Single-residue changes in a minibinder against an Arcobacter arenosus S24 family peptidase

The target was an S24 family peptidase from Arcobacter arenosus.

Target sequence: MKLEYIDIFDDNKTKVLIIQRDLINDEEFNEKSLFALIVDGKSMQPKILDKEVIVVDLSQKIVLDEKIYVVHFEGKMWVKKYDETSQNFISINPEFSHLVYNKDEVHIVGKVLDISR

Starting binder sequence: MSREERIRELRRIIREKAKEHAEELRKRNKSKPSKAVMLVVLMSKIFSDMPDIDEDAWRVAKEEAAEVIEKQ

All structures were computed, and every statement about binding is a prediction drawn from a modelled interface, not a measurement.

Mutant 1. Val40→Trp changed a residue in the binder's second helix that lay against target Phe35, Leu37 and Met77. It was expected to weaken binding, and the starting design remained the baseline. Tryptophan touched the same residues, while binder Lys30 lost its backbone hydrogen bond to target Glu74. The large ring probably fitted this hydrophobic patch poorly and nudged the binder aside.

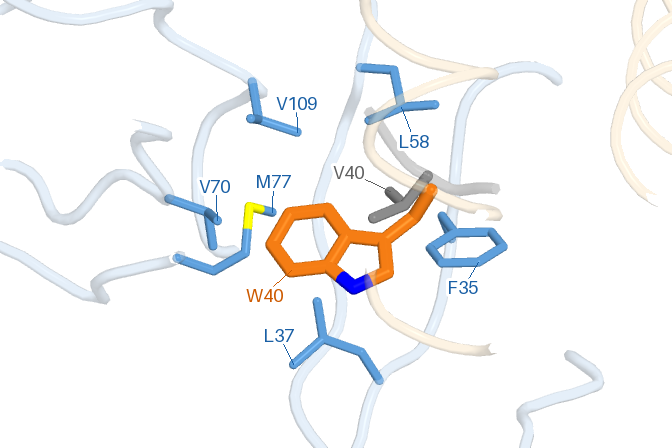
Val40→Trp beside target Phe35, Leu37 and Met77, with the old side chain gray, the new one orange and target residues blue. These views use one predicted model apiece and draw its polar contacts as dashes; some don't hold up in repeat predictions, and the text doesn't count them.

Mutant 2. Lys62→Leu replaced a third-helix lysine that formed a salt bridge with target Glu4. The binder bearing it was predicted to bind far worse than the baseline. No reliable bound arrangement emerged, so its contacts could not be read. Losing the charge pair may have contributed.

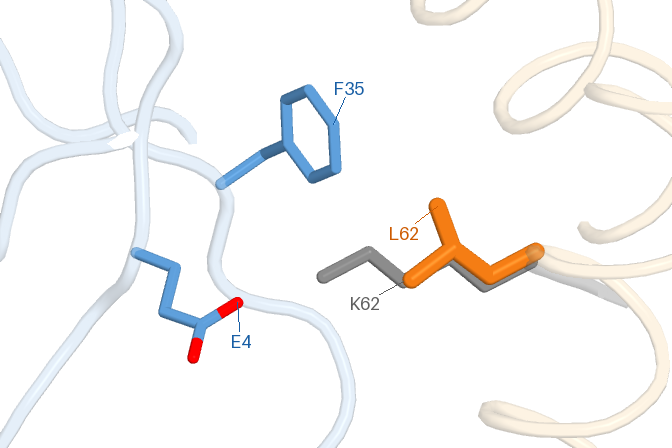
Lys62→Leu with target Glu4 and Phe35.

Mutant 3. Ala36→Leu enlarged a second-helix residue that touched target Ile6. The prediction indicated a gain in affinity, and this mutant became the baseline. Leucine still met Ile6, binder Val41 reached target Met77, and binder Ser48 gained a hydrogen bond to target Lys61. Binder Lys30 left target Glu74, and binder Asn29 lay less closely against target Gly75. Leucine probably filled the hydrophobic space better than alanine and reseated the helix slightly.

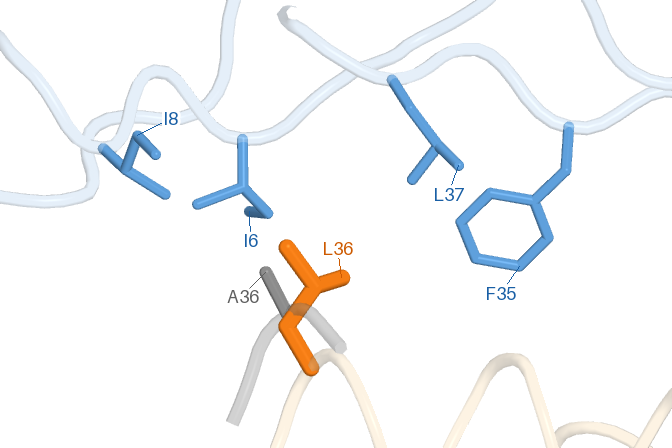
Ala36→Leu with target Ile6, Ile8, Phe35 and Leu37.

Mutant 4. Lys62→Arg was made on the Leu36 baseline, in which the lysine no longer had a consistent target partner. In the model, this change left binding about as it was, and it was not kept. Arginine only grazed target Phe35. Exchanging positive side chains at the interface's edge apparently mattered little.

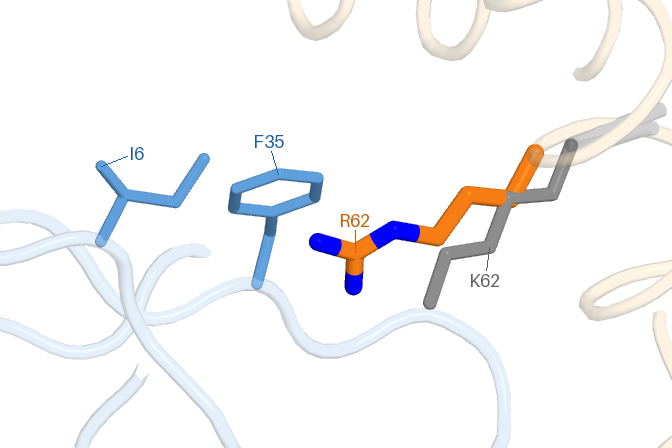
Lys62→Arg with target Ile6 and Phe35.

Mutant 5. Asn29→Tyr altered a binder loop residue that touched target Glu74 and hydrogen-bonded to the backbone of target Gly75. It sharply lowered predicted affinity and was discarded. Tyrosine rested against target His72 and Glu74 without that hydrogen bond, and binder Val41 lost target Met77. A short amide seemed better suited than an aromatic ring to holding this target loop.

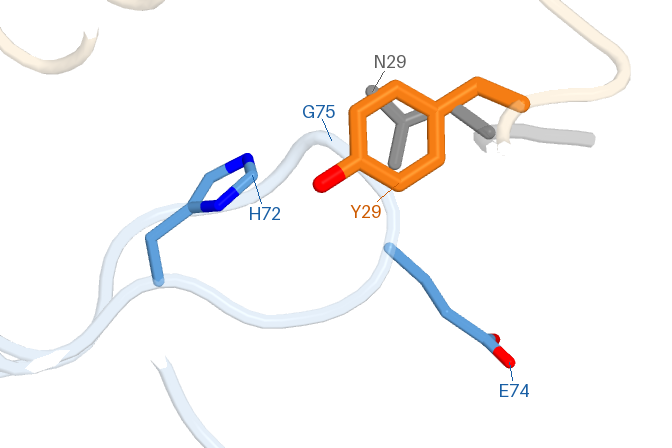
Asn29→Tyr with target His72, Glu74 and Gly75.

Mutant 6. Leu36→Trp further enlarged the binder residue facing target Ile6. The computed consequence was a large loss in binding, so leucine stayed. Tryptophan reached target Phe35 and Leu37 as well as Ile6, but binder Leu39 lost Phe35 and binder Trp58 lost target Leu34. The ring probably overfilled the site, making its own contacts at its neighbours' expense.

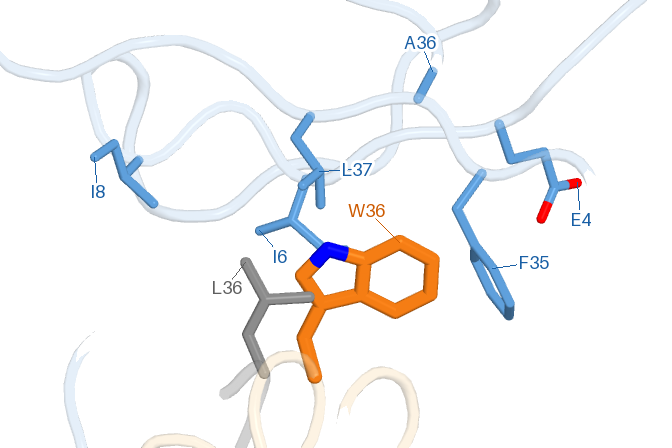
Leu36→Trp with target Ile6, Ile8, Phe35 and Leu37.

Mutant 7. Lys45→Arg exchanged a second-helix residue lying against target His107. It was expected to weaken binding and was not carried forward. Arginine retained both the charge and the His107 contact, so the contacts did not explain the result.

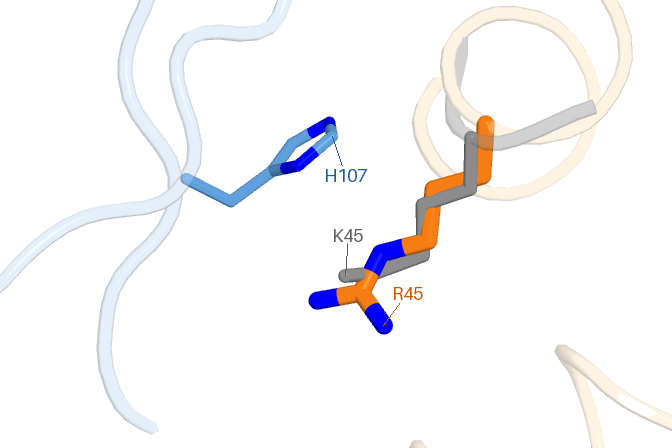
Lys45→Arg with target His107.

Mutant 8. Trp58→Ile reduced a third-helix residue that spanned target Lys32, Ser33, Leu34, Phe35 and Leu58. The resulting binder was predicted to hold the target less well than the baseline, which stood. Isoleucine touched only Lys32, although binder Phe47 gained target Ser33. It apparently gave up the ring's broad contact without a compensating polar interaction.

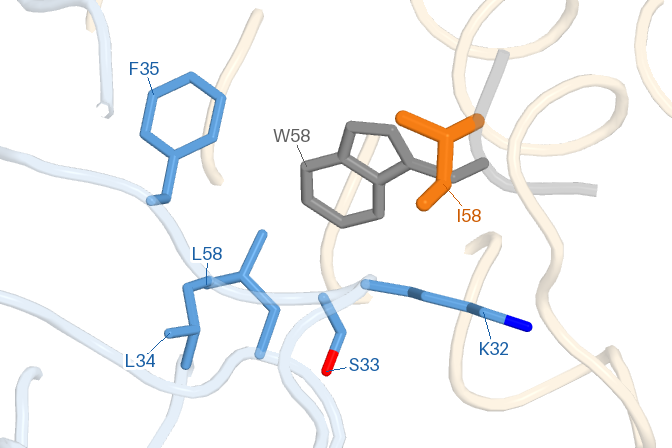
Trp58→Ile with target Lys32, Ser33, Leu34, Phe35 and Leu58.

Mutant 9. Ile53→His changed a binder loop residue that touched target Ser33 and Ser59 and hydrogen-bonded through its backbone to target Asn30. Modelling indicated a loss of affinity, and isoleucine was retained. Histidine only brushed Asn30, while binder Glu55 formed a salt bridge with target Lys32. The new charge pair seemingly did not offset the loosening of this loop's hold.

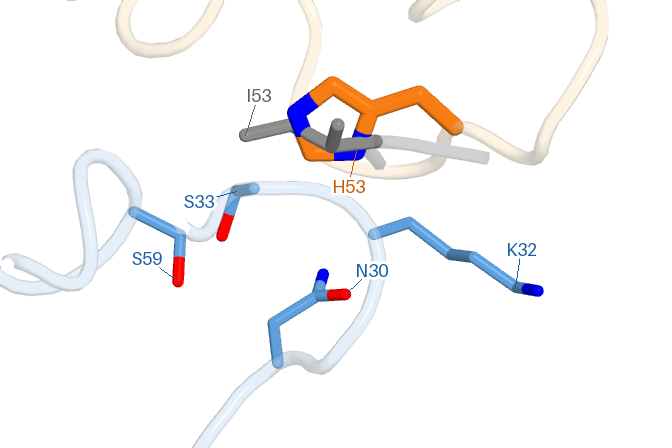
Ile53→His with target Asn30, Lys32, Ser33 and Ser59.

Mutant 10. Asp54→Tyr replaced the next residue in the binder loop, which had only marginal contact with target Lys32. In the model, it greatly weakened binding and was dropped. The complex could not be placed with confidence, and the slight original contact offered little explanation. Aspartate often caps the start of a helix, so it may have supported the binder's third helix.

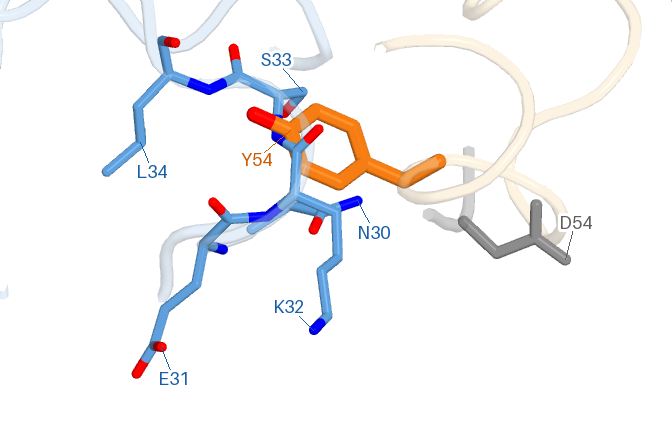
Asp54→Tyr, overlaid on the baseline's pose, with target Asn30, Lys32 and Ser33.

Mutant 11. Val40→Thr introduced a hydroxyl at a binder position then touching target Phe35 and Met77. Predicted affinity fell steeply, and valine stayed. Threonine met both residues and target Leu37, and binder Phe47 gained target Ser33, but binder Ser48 lost its hydrogen bond to target Lys61. Because threonine and valine are similar in shape, the likely cost was burying a polar group among hydrophobic ones.

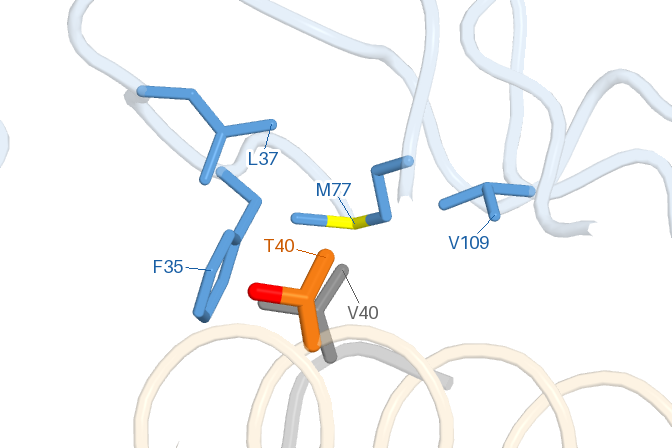
Val40→Thr with target Phe35, Leu37, Met77 and Val109.

Mutant 12. Ser44→Asp changed a second-helix residue that lay against target His107 and Val109 and hydrogen-bonded to target Lys61, His107 and the Val109 backbone. The computed effect on binding was a large loss, and the baseline was unchanged. No dependable model of the complex was obtained. Aspartate is larger than serine and normally cannot donate a side-chain hydrogen bond, so it probably disrupted this close network.

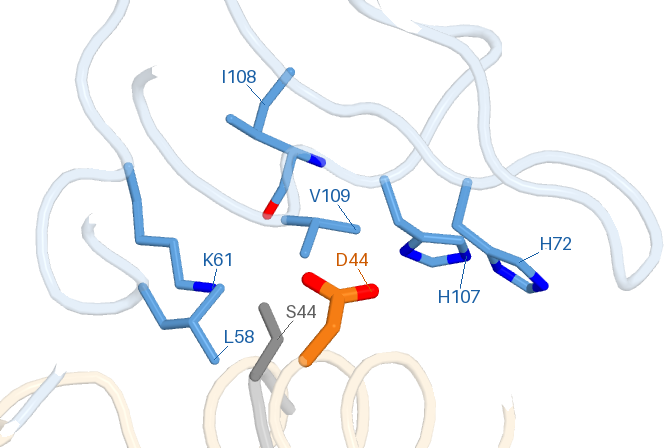
Ser44→Asp with target Lys61, His107 and Val109.

Mutant 13. Trp58→Ser put a small polar residue in place of the binder ring that covered target Lys32 through Phe35 and Leu58. It was expected to improve binding and, together with Leu36, formed the new baseline. Serine touched Lys32 and hydrogen-bonded to its backbone. Binder Leu36 and Met43 gained target Phe35 and binder Phe47 gained target Ser33, while binder Val41 lost target Met77. Serine probably both supplied a bond that isoleucine's side chain could not and left room for the second helix to settle against Phe35.

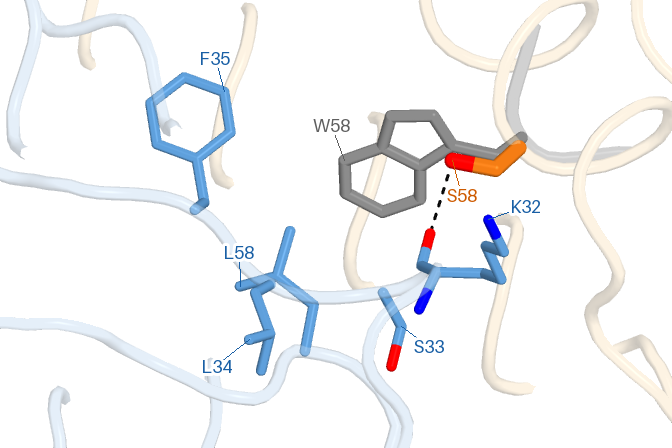
Trp58→Ser with target Lys32, Ser33, Leu34, Phe35 and Leu58.

Mutant 14. Pro33→Met altered a binder loop residue resting on target Gly75. This binder was predicted to bind about as well as the baseline, and proline was kept. Methionine touched target His72 as well as Gly75, and binder Val41 regained target Met77, but binder Leu36 lost target Leu37. These shifts may have cancelled out.

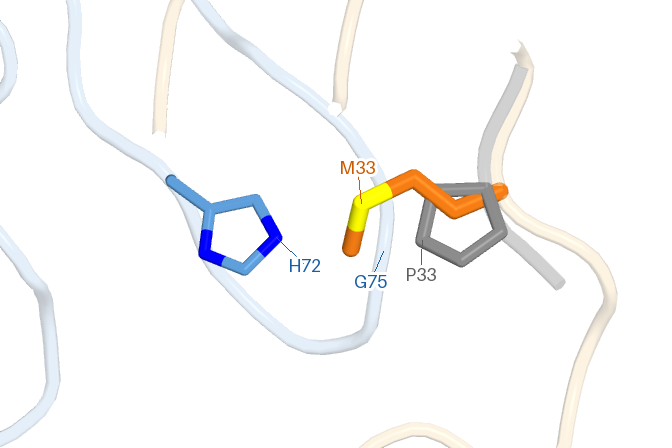
Pro33→Met with target His72 and Gly75.

Mutant 15. Glu55→Asn removed a charge from a third-helix residue beside target Lys32. The prediction indicated essentially no change in affinity, and the mutant was not adopted. Asparagine kept the contact and hydrogen-bonded to Lys32, suggesting that a neutral polar group served as well as an acidic one.

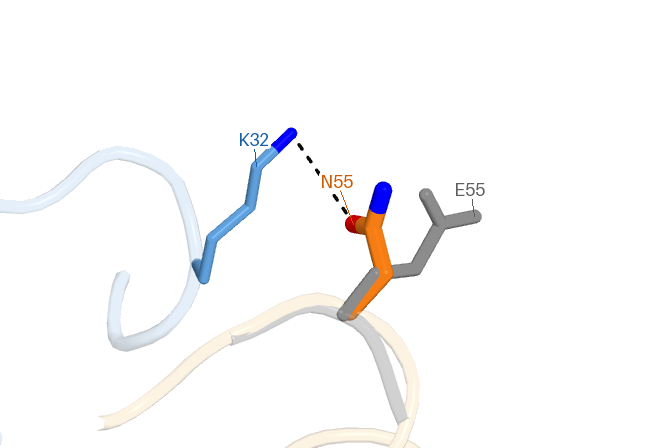
Glu55→Asn with target Lys32.

Mutant 16. Ser48→Ala removed a second-helix hydroxyl that hydrogen-bonded to target Lys61. In the model, binding stayed about the same, and serine was retained. Alanine made only faint contact with Lys61. The lost bond was probably minor, perhaps because binder Ser44 also engaged that lysine.

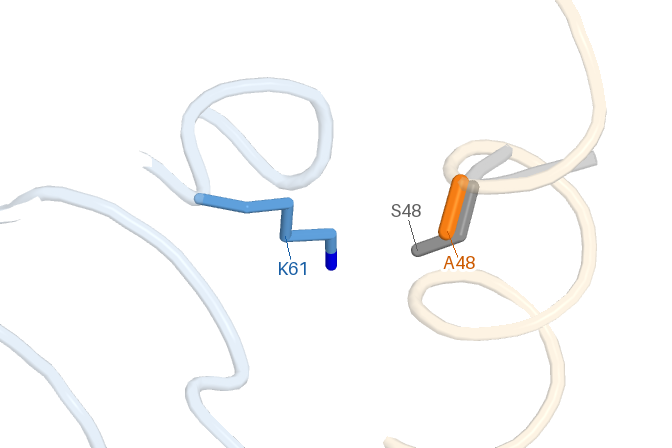
Ser48→Ala with target Lys61.

The best design overall was mutant 13, carrying Ala36→Leu + Trp58→Ser. It had a confidently modelled interface and was predicted to bind far better than the starting binder.

Final binder sequence: MSREERIRELRRIIREKAKEHAEELRKRNKSKPSKLVMLVVLMSKIFSDMPDIDEDASRVAKEEAAEVIEKQ

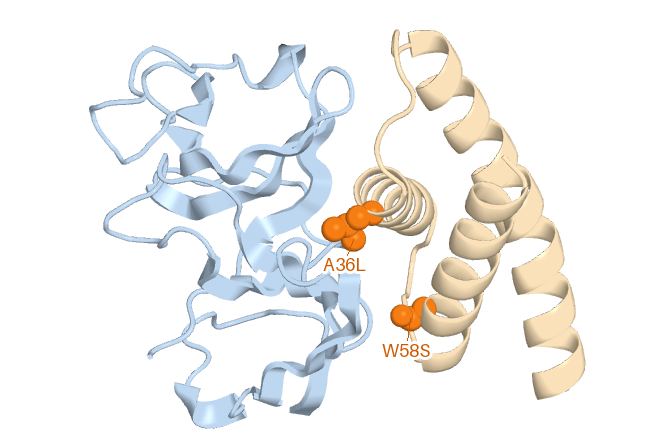
The final complex, with the target pale blue, the binder pale orange and the side chains of Ala36→Leu + Trp58→Ser as orange spheres.

Overall, the predictions favored a helix presenting moderately sized hydrophobic side chains to target Ile6, Phe35, Leu37 and Met77. Leucine suited binder position 36 better than alanine or tryptophan, and valine suited position 40 better than tryptophan or threonine. Binder Val37, Leu39, Val41, Met43 and Phe47 extended this face but were not varied.

Around that core, the predictions favored small polar residues able to hydrogen-bond to the target backbone: binder Asn29 at Gly75, Ser44 at Val109 (also bonding to Lys61 and His107), and Ser58 at Lys32. They also favored keeping binder Lys45, Ile53 and Asp54, and a positive residue at position 62, although leucine was tested there only in the starting design. Binder positions 33, 48 and 55 tolerated the one change tried at each. The changes to avoid were bulky rings at binder positions 29, 36, 40 and 54, a hydroxyl in the hydrophobic core, an acid at position 44, and isoleucine at position 58.